Biochemist: The target is the M22 peptidase, or glycoprotease, from Thermaceae, and the binder is a 71-residue minibinder.

Target sequence: MNVLAIDTATPYLVLGTLDAERTLRRGRRHAETLIADLEAFLSGIGLEPARLDLIVVGEGPGSYTGIRVAVATAMGLARGLDVPVVGASSLAAAAARARGRVRAAFEARNRQVYTAAYRVEDLPAEQEPPARLAAGALPRGDACLLWNAPPSGRALARLGLARWNRGDARLVPVYL

Starting binder sequence: SRPRFDLTREQARGFIVDAIVQVQLDVPDLDLDSPVVKANLDTFARLVFGTPGQAEEARRQAKARLARLRG

Predicted structure:
């Protein structure tokens, strides 16, 4: 099954399949080259767009403009390729870079953070829902803190596929 | 909620126009006429519509909407 994941909720352009990923630090301008970067990624792994079966998009939380860019890209591709779209948590995909008790956090405006907690054995299991907190209120504990870690494109693809297999085809961007 | 793969060409272009407008509002110094932006949108239109012609229309509509928003 050919799954494409796209996330632009952070300054990273995140692309993934079940087996491959590419993470590019593009800043707030990742939309400028998004499609060229996507085409290069697919070409580099020998995957033609017409062979895609599912598109997974990072639903945030994160950059308001970034999330809308990823959603617009996913919806356009879905229409042109006749494939379904599903959302997956951008924080969960970041948490997947570690194992055990994990807290993922993304820097937000006004000295705040977007954060959630996960238990990660295979795929991240949500322990606390996404929230927006003052940076000074970020919990200190024995969980592994992943600060501004880029979402894993492979993890995002796998999270979306699992959601799709449960019959949950929704895409609900998280705007905190 | 309803699957979104039922979108018409006009509706799909509408999402692209909305994204361009939001990007320009967030990154005011982004040049919508730059060769990099035009090439990116042409590639996207080819993938979405089978032709690059919709990219020029999306850019034109985005510029018109930005002009109305800015007065």
């Amino acid at each position: 099954m050919n799954v494409l994941a796209i996330d632009t909720a952070t300054p990273y352009l995140v692309l993934g399949t079940l087996d491959a990923e590419r993470t590019l630090r593009r800043g707030r301008r990742h939309a400028e080259t998004l499609i060229a970067d996507l085409e290069a990624f697919l070409s580099g792994i020998g995957l033609e767009p017409a062979r895609l079966d599912l598109i997974v998009v990072g639903e945030g939380p994160g950059s308001y403009t970034g999330i809308r860019v990823a959603v617009a890209t996913a919806m356009g591709l879905a229409r042109g390729l006749d494939v379904p779209v599903v959302g997956a948590s951008s924080l969960a995909a970041a948490a997947a870079r570690a194992r055990g008790r994990v807290r993922a956090a993304f820097e937000a405006r006004n000295r705040q953070v977007y954060t959630a907690a996960y238990r990660v054995e295979d795929l991240p299991a949500e322990q606390e829902p996404p929230a927006r907190l003052a940076a000074g209120a970020l919990p200190r504990g024995d969980a592994c803190l992943l600060w501004n870690a880029p979402p894993s494109g492979r993890a995002l693809a796998r999270l979306g596929l699992a959601r799709w297999n449960r019959g949950d085809a929704r895409l609900v961007p998280v705007y905190l | 909620s309803r699957p979104r793969f039922d979108l018409t060409r006009e509706q799909a272009r509408g999402f692209i126009v909305d994204a361009i407008v939001q990007v320009q509002l967030d990154v005011p110094d982004l040049d919508l006429d730059s060769p990099v932006v035009k090439a990116n949108l042409d590639t996207f239109a080819r993938l979405v519509f089978g032709t690059p012609g919709q990219a020029e229309e999306a850019r034109r509509q985005a510029k018109a909407r930005l002009a109305r928003l800015r007065g």

What is the site like?

Structural biologist: It is a largely helical surface edged by loops, mixing nonpolar and charged side chains. Every structure and every effect of a mutation here comes from computational prediction, with nothing measured.

Biochemist: The starting sequence is our first working design. Its loop residues S1 and R4 graze the target's R170 and M75, respectively. Is the S1Y and R4I variant a poorer binder?

Structural biologist: Yes, it is predicted to be a far poorer one. It has no reliable placement on the target, and such faint original contacts don't explain why.

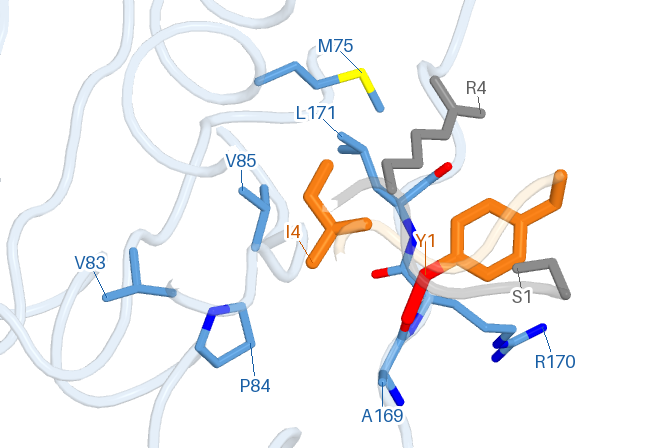
S1Y and R4I near target M75, P84 and R170, with old side chains gray, new ones orange and target residues blue. Only one of the repeated predictions is pictured each time, with dashes for its possible hydrogen bonds; the discussion ignores those that don't recur across predictions.

Biochemist: The binder's loop residue F5 brushes target D82 and V83, while V48 in its second helix rests on target G76. Do F5Q and V48K enhance binding?

Structural biologist: No, predicted binding is greatly diminished, and the binder's position becomes uncertain. Burying a lysine against a glycine may be costly, though the two mutations aren't separated.

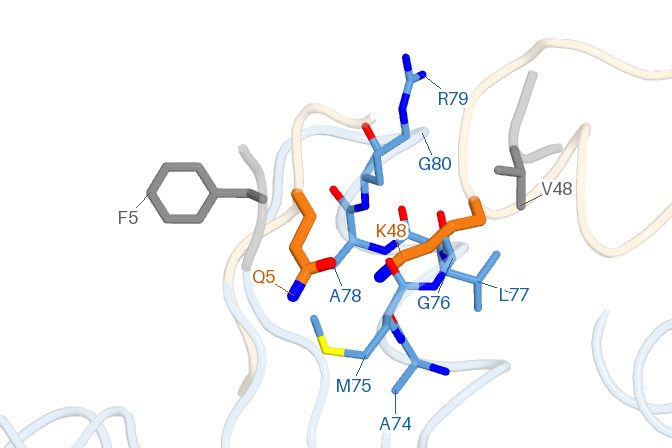
F5Q and V48K, superimposed on the earlier design's pose, with target M75, G76 and R79.

Biochemist: Another design pairs F5R, at that position beside target D82 and V83, with A12K in the first helix, where alanine lies against target R79. Does the pair weaken binding?

Structural biologist: No, it greatly strengthens predicted binding, and this becomes the working design. The binder shifts, and its R5 makes a salt bridge and a backbone hydrogen bond with target D82, while its K12 only skims target G80. Binder R4 now hydrogen-bonds to the target backbone at L52 and L81. Target R79 trades binder L7 for F15 and no longer sits near binder R9. Better charge pairing plausibly helps, but neither mutation can take sole credit.

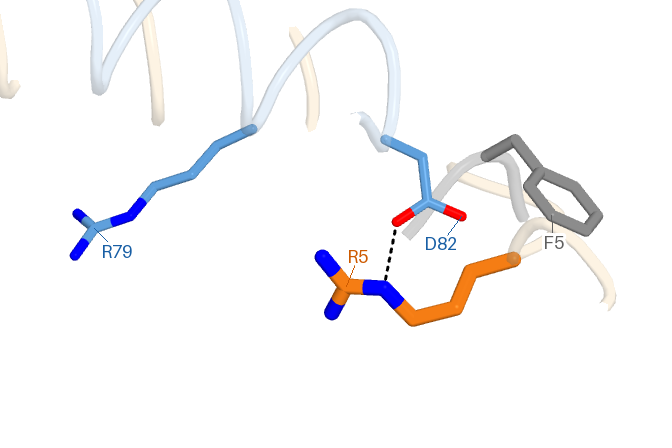
F5R beside target R79 and D82, with the old binder superimposed on the new pose.

Biochemist: Binder A19, in the first helix, lightly touches target A72 and G76. In the second, L47 sits against target E39, P49 and L77. Do A19G and L47H sacrifice binding strength?

Structural biologist: Yes, much of the predicted strength goes, and no dependable complex emerges. Glycine may loosen the helix, and histidine may be too polar for that mostly greasy patch.

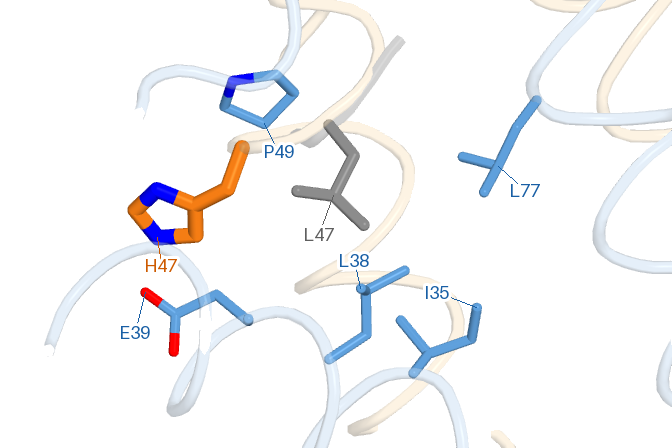
L47H among target I35, E39, P49 and L77.

Biochemist: Besides holding the target backbone, binder R4 forms a salt bridge with target D53, as R5 does with target D82. Is the R4I and R5K variant a poorer binder?

Structural biologist: Yes, far poorer in the prediction. Both new residues merely brush target D82. Isoleucine cannot supply arginine's side-chain hydrogen bonds, and keeping one positive charge as lysine seems insufficient.

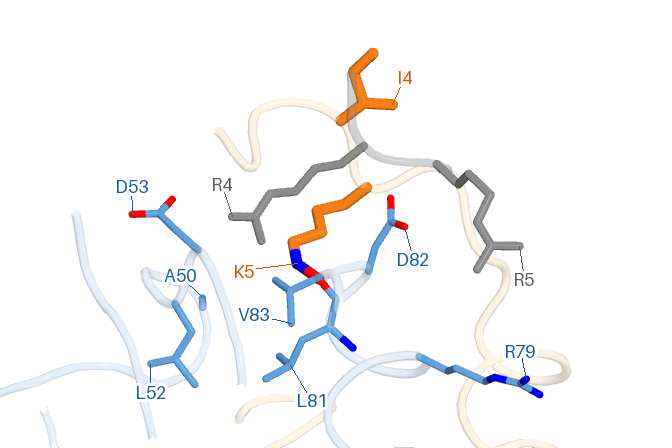
R4I and R5K with target L52, D53, L81 and D82.

Biochemist: In the binder's first helix, F15 leans on target R79 and D26 forms a salt bridge with target R68. Is binding enhanced by F15Q with D26Y?

Structural biologist: No, modelled binding is sharply diminished. The glutamine meets target R79 and G80, and the tyrosine hydrogen-bonds to target R68. Losing the phenyl ring, the salt bridge or both could account for it.

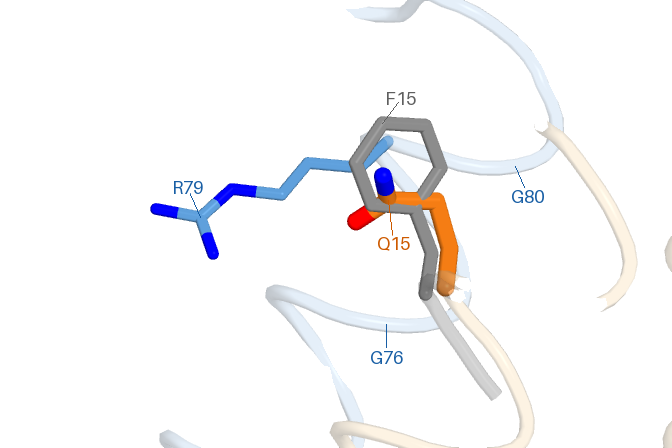
F15Q beside target G76, R79 and G80.

Biochemist: In the second helix, binder F44 covers target I35, G76 and L77, and binder L47 meets target E39, P49 and L77. Do F44W and L47V weaken binding?

Structural biologist: No, predicted binding looks about the same, so the working design stays. Tryptophan contacts target I35, T73 and G76, and valine contacts target E39, P49 and L81. Binder L30 and V37 gain contact with target E32, while binder R46 loses its salt bridge to target E39. Both mutated positions stay hydrophobic, and the gains and losses may cancel.

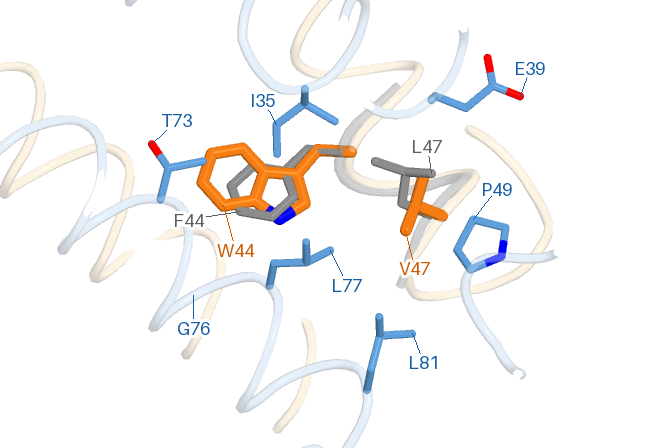
F44W and L47V with target I35, E39, P49, T73 and L81.

Biochemist: Binder N40, also in the second helix, hydrogen-bonds to the backbone of target E32. Does N40I, together with F44W over target I35, sacrifice strength?

Structural biologist: Yes, computed strength falls steeply, leaving no trustworthy binding geometry. Tryptophan is tolerated alongside L47V, so suspicion falls on isoleucine, whose side chain cannot hydrogen-bond, though it isn't tested alone.

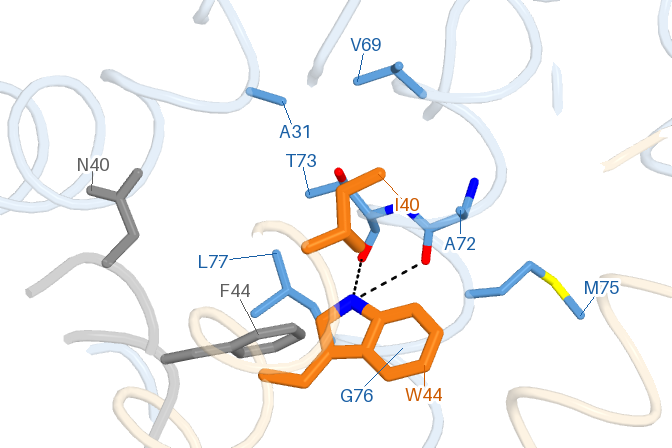
N40I and F44W with target A31, T73, G76 and L77.

Biochemist: Binder V23, in the first helix, just reaches target A31, V69, A72 and T73. With V23L, plus F15E opposite target R79, is the design a poorer binder?

Structural biologist: Yes, it is expected to be much poorer, even though glutamate forms a salt bridge with target R79 and leucine settles against target V69. A charge pair may not replace the ring, or leucine may be too bulky.

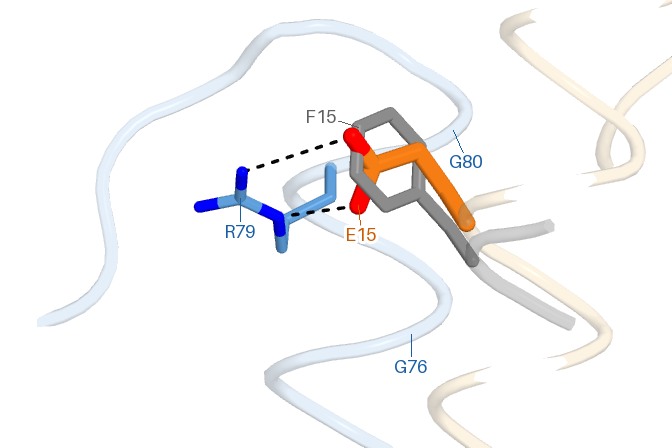
F15E beside target G76, R79 and G80.

Biochemist: Is binding enhanced by V23F alone, replacing that lightly engaged valine?

Structural biologist: No, predicted binding is greatly diminished. The ring presses against target I35, A72 and T73, while the distant binder R5 loses its packing against target D82. Extra bulk here may nudge the binder out of position, which would also fit V23L.

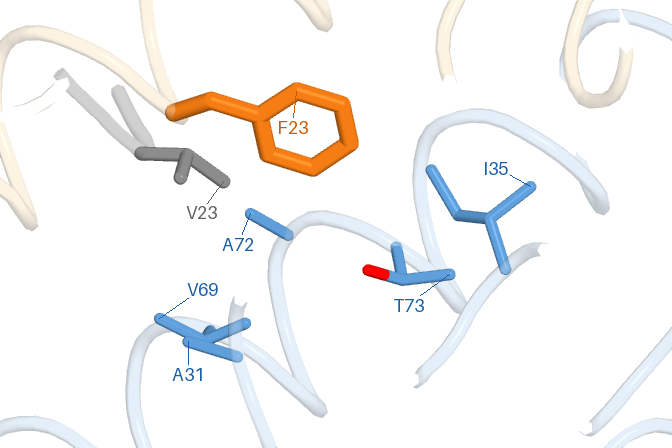
V23F among target A31, I35, V69, A72 and T73.

Biochemist: Binder R4 engages target L52, D53, L81 and D82, whereas binder A19 grazes target A72 and G76. Do R4A and A19R weaken binding?

Structural biologist: Yes, severely, by the prediction. The new arginine contacts target A72 and hydrogen-bonds to T73, but the alanine has no stable partner, and binder R5 loses its backbone hydrogen bond to target D82. The loop probably loses its anchor, although crowding at binder position 19 could contribute.

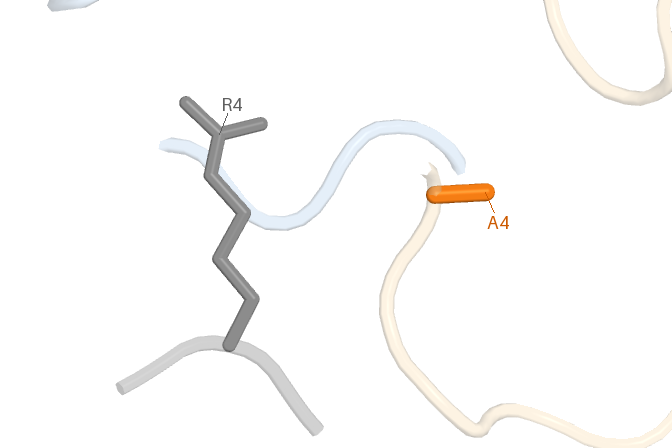
R4A, with the old binder superimposed on the new pose and no target residue near enough to draw.

Biochemist: The binder's loop residue R2 rests on target P84, and its F15 on target R79. Do R2T and F15L sacrifice strength?

Structural biologist: Yes, a large loss is predicted, and the binder cannot be placed with confidence. Leucine may be a poor substitute for a flat ring, but removing the arginine could matter too.

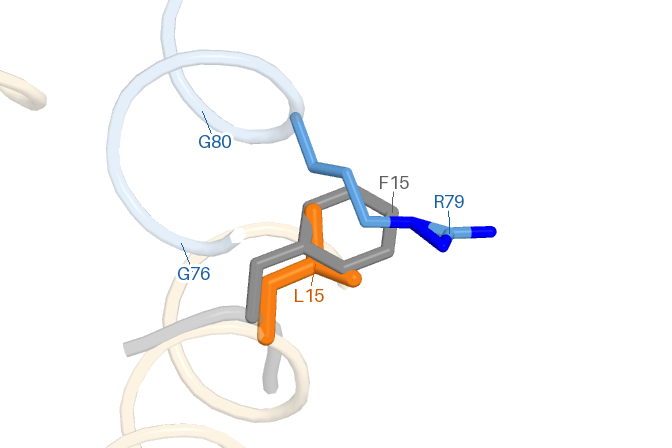
F15L beside target G76, R79 and G80.

Biochemist: Is a design with only F15K, at that contact with target R79, a poorer binder?

Structural biologist: Yes, a far poorer one as modelled, with no convincing bound arrangement. This isolates binder position 15. Lysine may repel target R79, but since designs with glutamine, glutamate and leucine also fare badly, the shared problem is probably losing an aromatic face against the arginine.

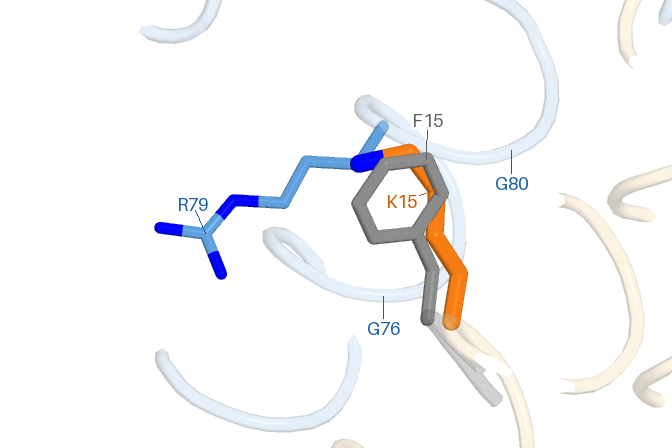
F15K, superimposed on the earlier design's pose, with target G76, R79 and G80.

Biochemist: Binder L47 lies against target E39, P49 and L77. Is binding enhanced by L47I?

Structural biologist: Yes, predicted binding is enhanced, and this becomes the working design. Isoleucine keeps those partners and adds target L81. Binder L30 gains contact with target A31 and E32, and binder V37 with target E32. Meanwhile binder N40 loses its hydrogen bond to target E32, and binder V48 leaves target L77. Isoleucine's branching seems to suit the patch, reaching both target leucines where valine packs against only L81.

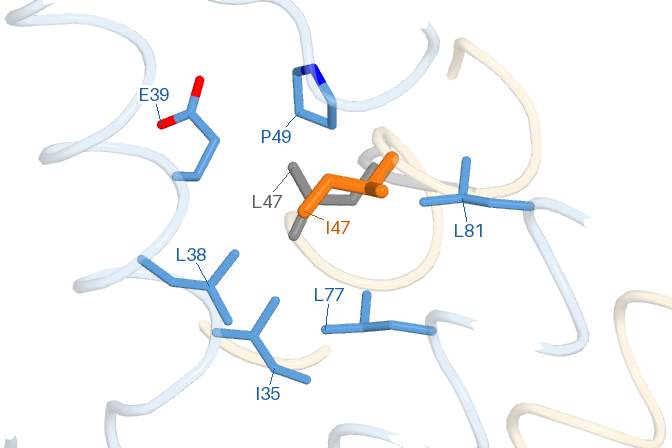
L47I among target E39, P49, L77 and L81.

Biochemist: Here binder N40 nestles against target E32, T33 and I35 and hydrogen-bonds to the target backbone at L34, I35 and A36. Does N40W weaken binding?

Structural biologist: Yes, it greatly weakens modelled binding. Tryptophan retains only the contact with target I35, and binder L30, V37 and T43 each lose a contact nearby. Asparagine's small amide probably satisfies exposed backbone near the start of that target helix in a way a bulky ring cannot.

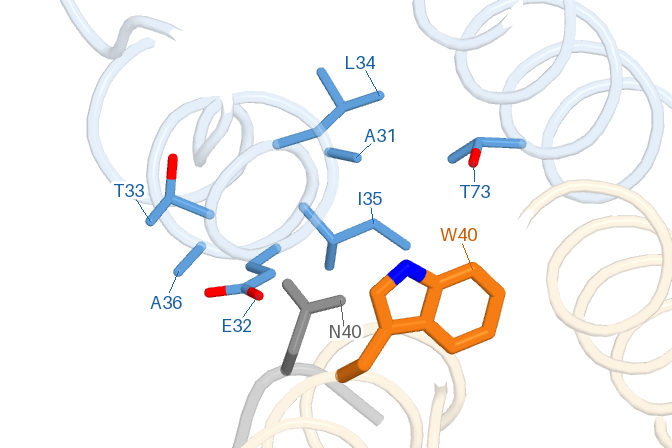
N40W with target E32, T33, L34, I35 and A36.

Biochemist: Binder S1 now skims target D53, and binder F44 still covers target I35, G76 and L77. Do S1N and F44V sacrifice strength?

Structural biologist: Yes, a great deal of predicted strength is lost. The asparagine finds no lasting partner, and valine keeps target I35 and L77 but misses G76. Binder R4 loses its salt bridge to target D53, although binder N40 and T43 gain hydrogen bonds. Valine may be too short to fill the space over the glycine, but its effect isn't isolated.

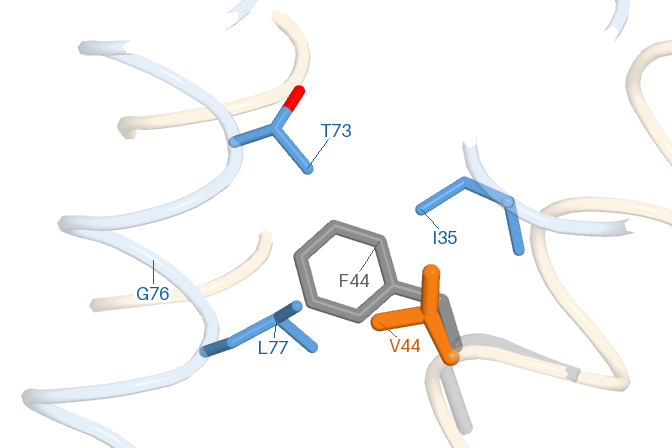
F44V with target I35, T73, G76 and L77.

Biochemist: Take binder N40 at the target backbone and binder F44 over target I35, G76 and L77. Is the N40H and F44L variant a poorer binder?

Structural biologist: Yes, it is predicted to be far poorer. Histidine contacts target E32 and T33, hydrogen-bonding to the E32 backbone in place of L34 through A36. Leucine, like valine, reaches target I35 and L77 but not G76. Either change could be responsible.

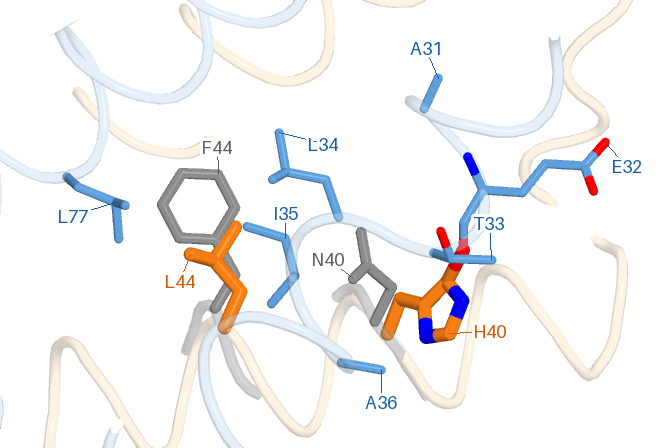
N40H and F44L with target E32, T33, I35 and L77.

Biochemist: Which design ranks best overall?

Structural biologist: The one carrying F5R, A12K and L47I. It has a confidently modelled interface and is predicted to bind far better than the start.

Its sequence: SRPRRDLTREQKRGFIVDAIVQVQLDVPDLDLDSPVVKANLDTFARIVFGTPGQAEEARRQAKARLARLRG

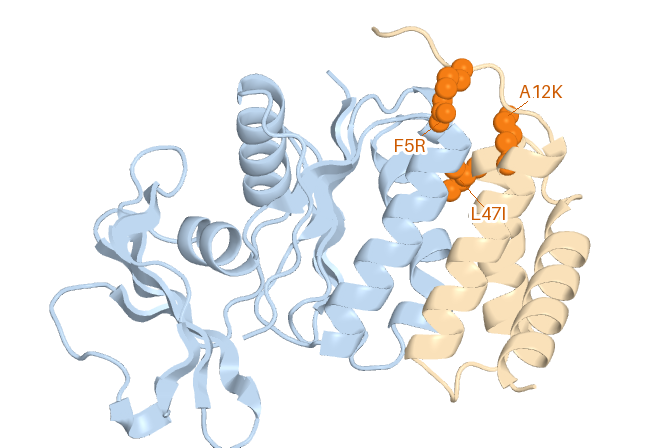
The whole final complex, with the target pale blue, the binder pale orange and side chains that differ from the start as orange spheres.

Biochemist: So what does this target want from a binder?

Structural biologist: The predictions favor arginines at binder positions 4 and 5, pairing with target D53, D82 and nearby backbone, and phenylalanine at 15 against target R79. Along the binder's second helix, they favor asparagine at 40 for backbone hydrogen bonds, an aromatic residue at 44 over target I35 and G76, and isoleucine at 47 against target P49, L77 and L81.

Single mutations support the choices at binder positions 15, 40 and 47, and keeping valine over phenylalanine at 23; the rest is inferred from pairs. The predictions argue against stripping the binder's loop arginines, giving up its rings at 15 or 44, adding bulk at 23 or 40, and, more tentatively, putting polar side chains at 47 or 48.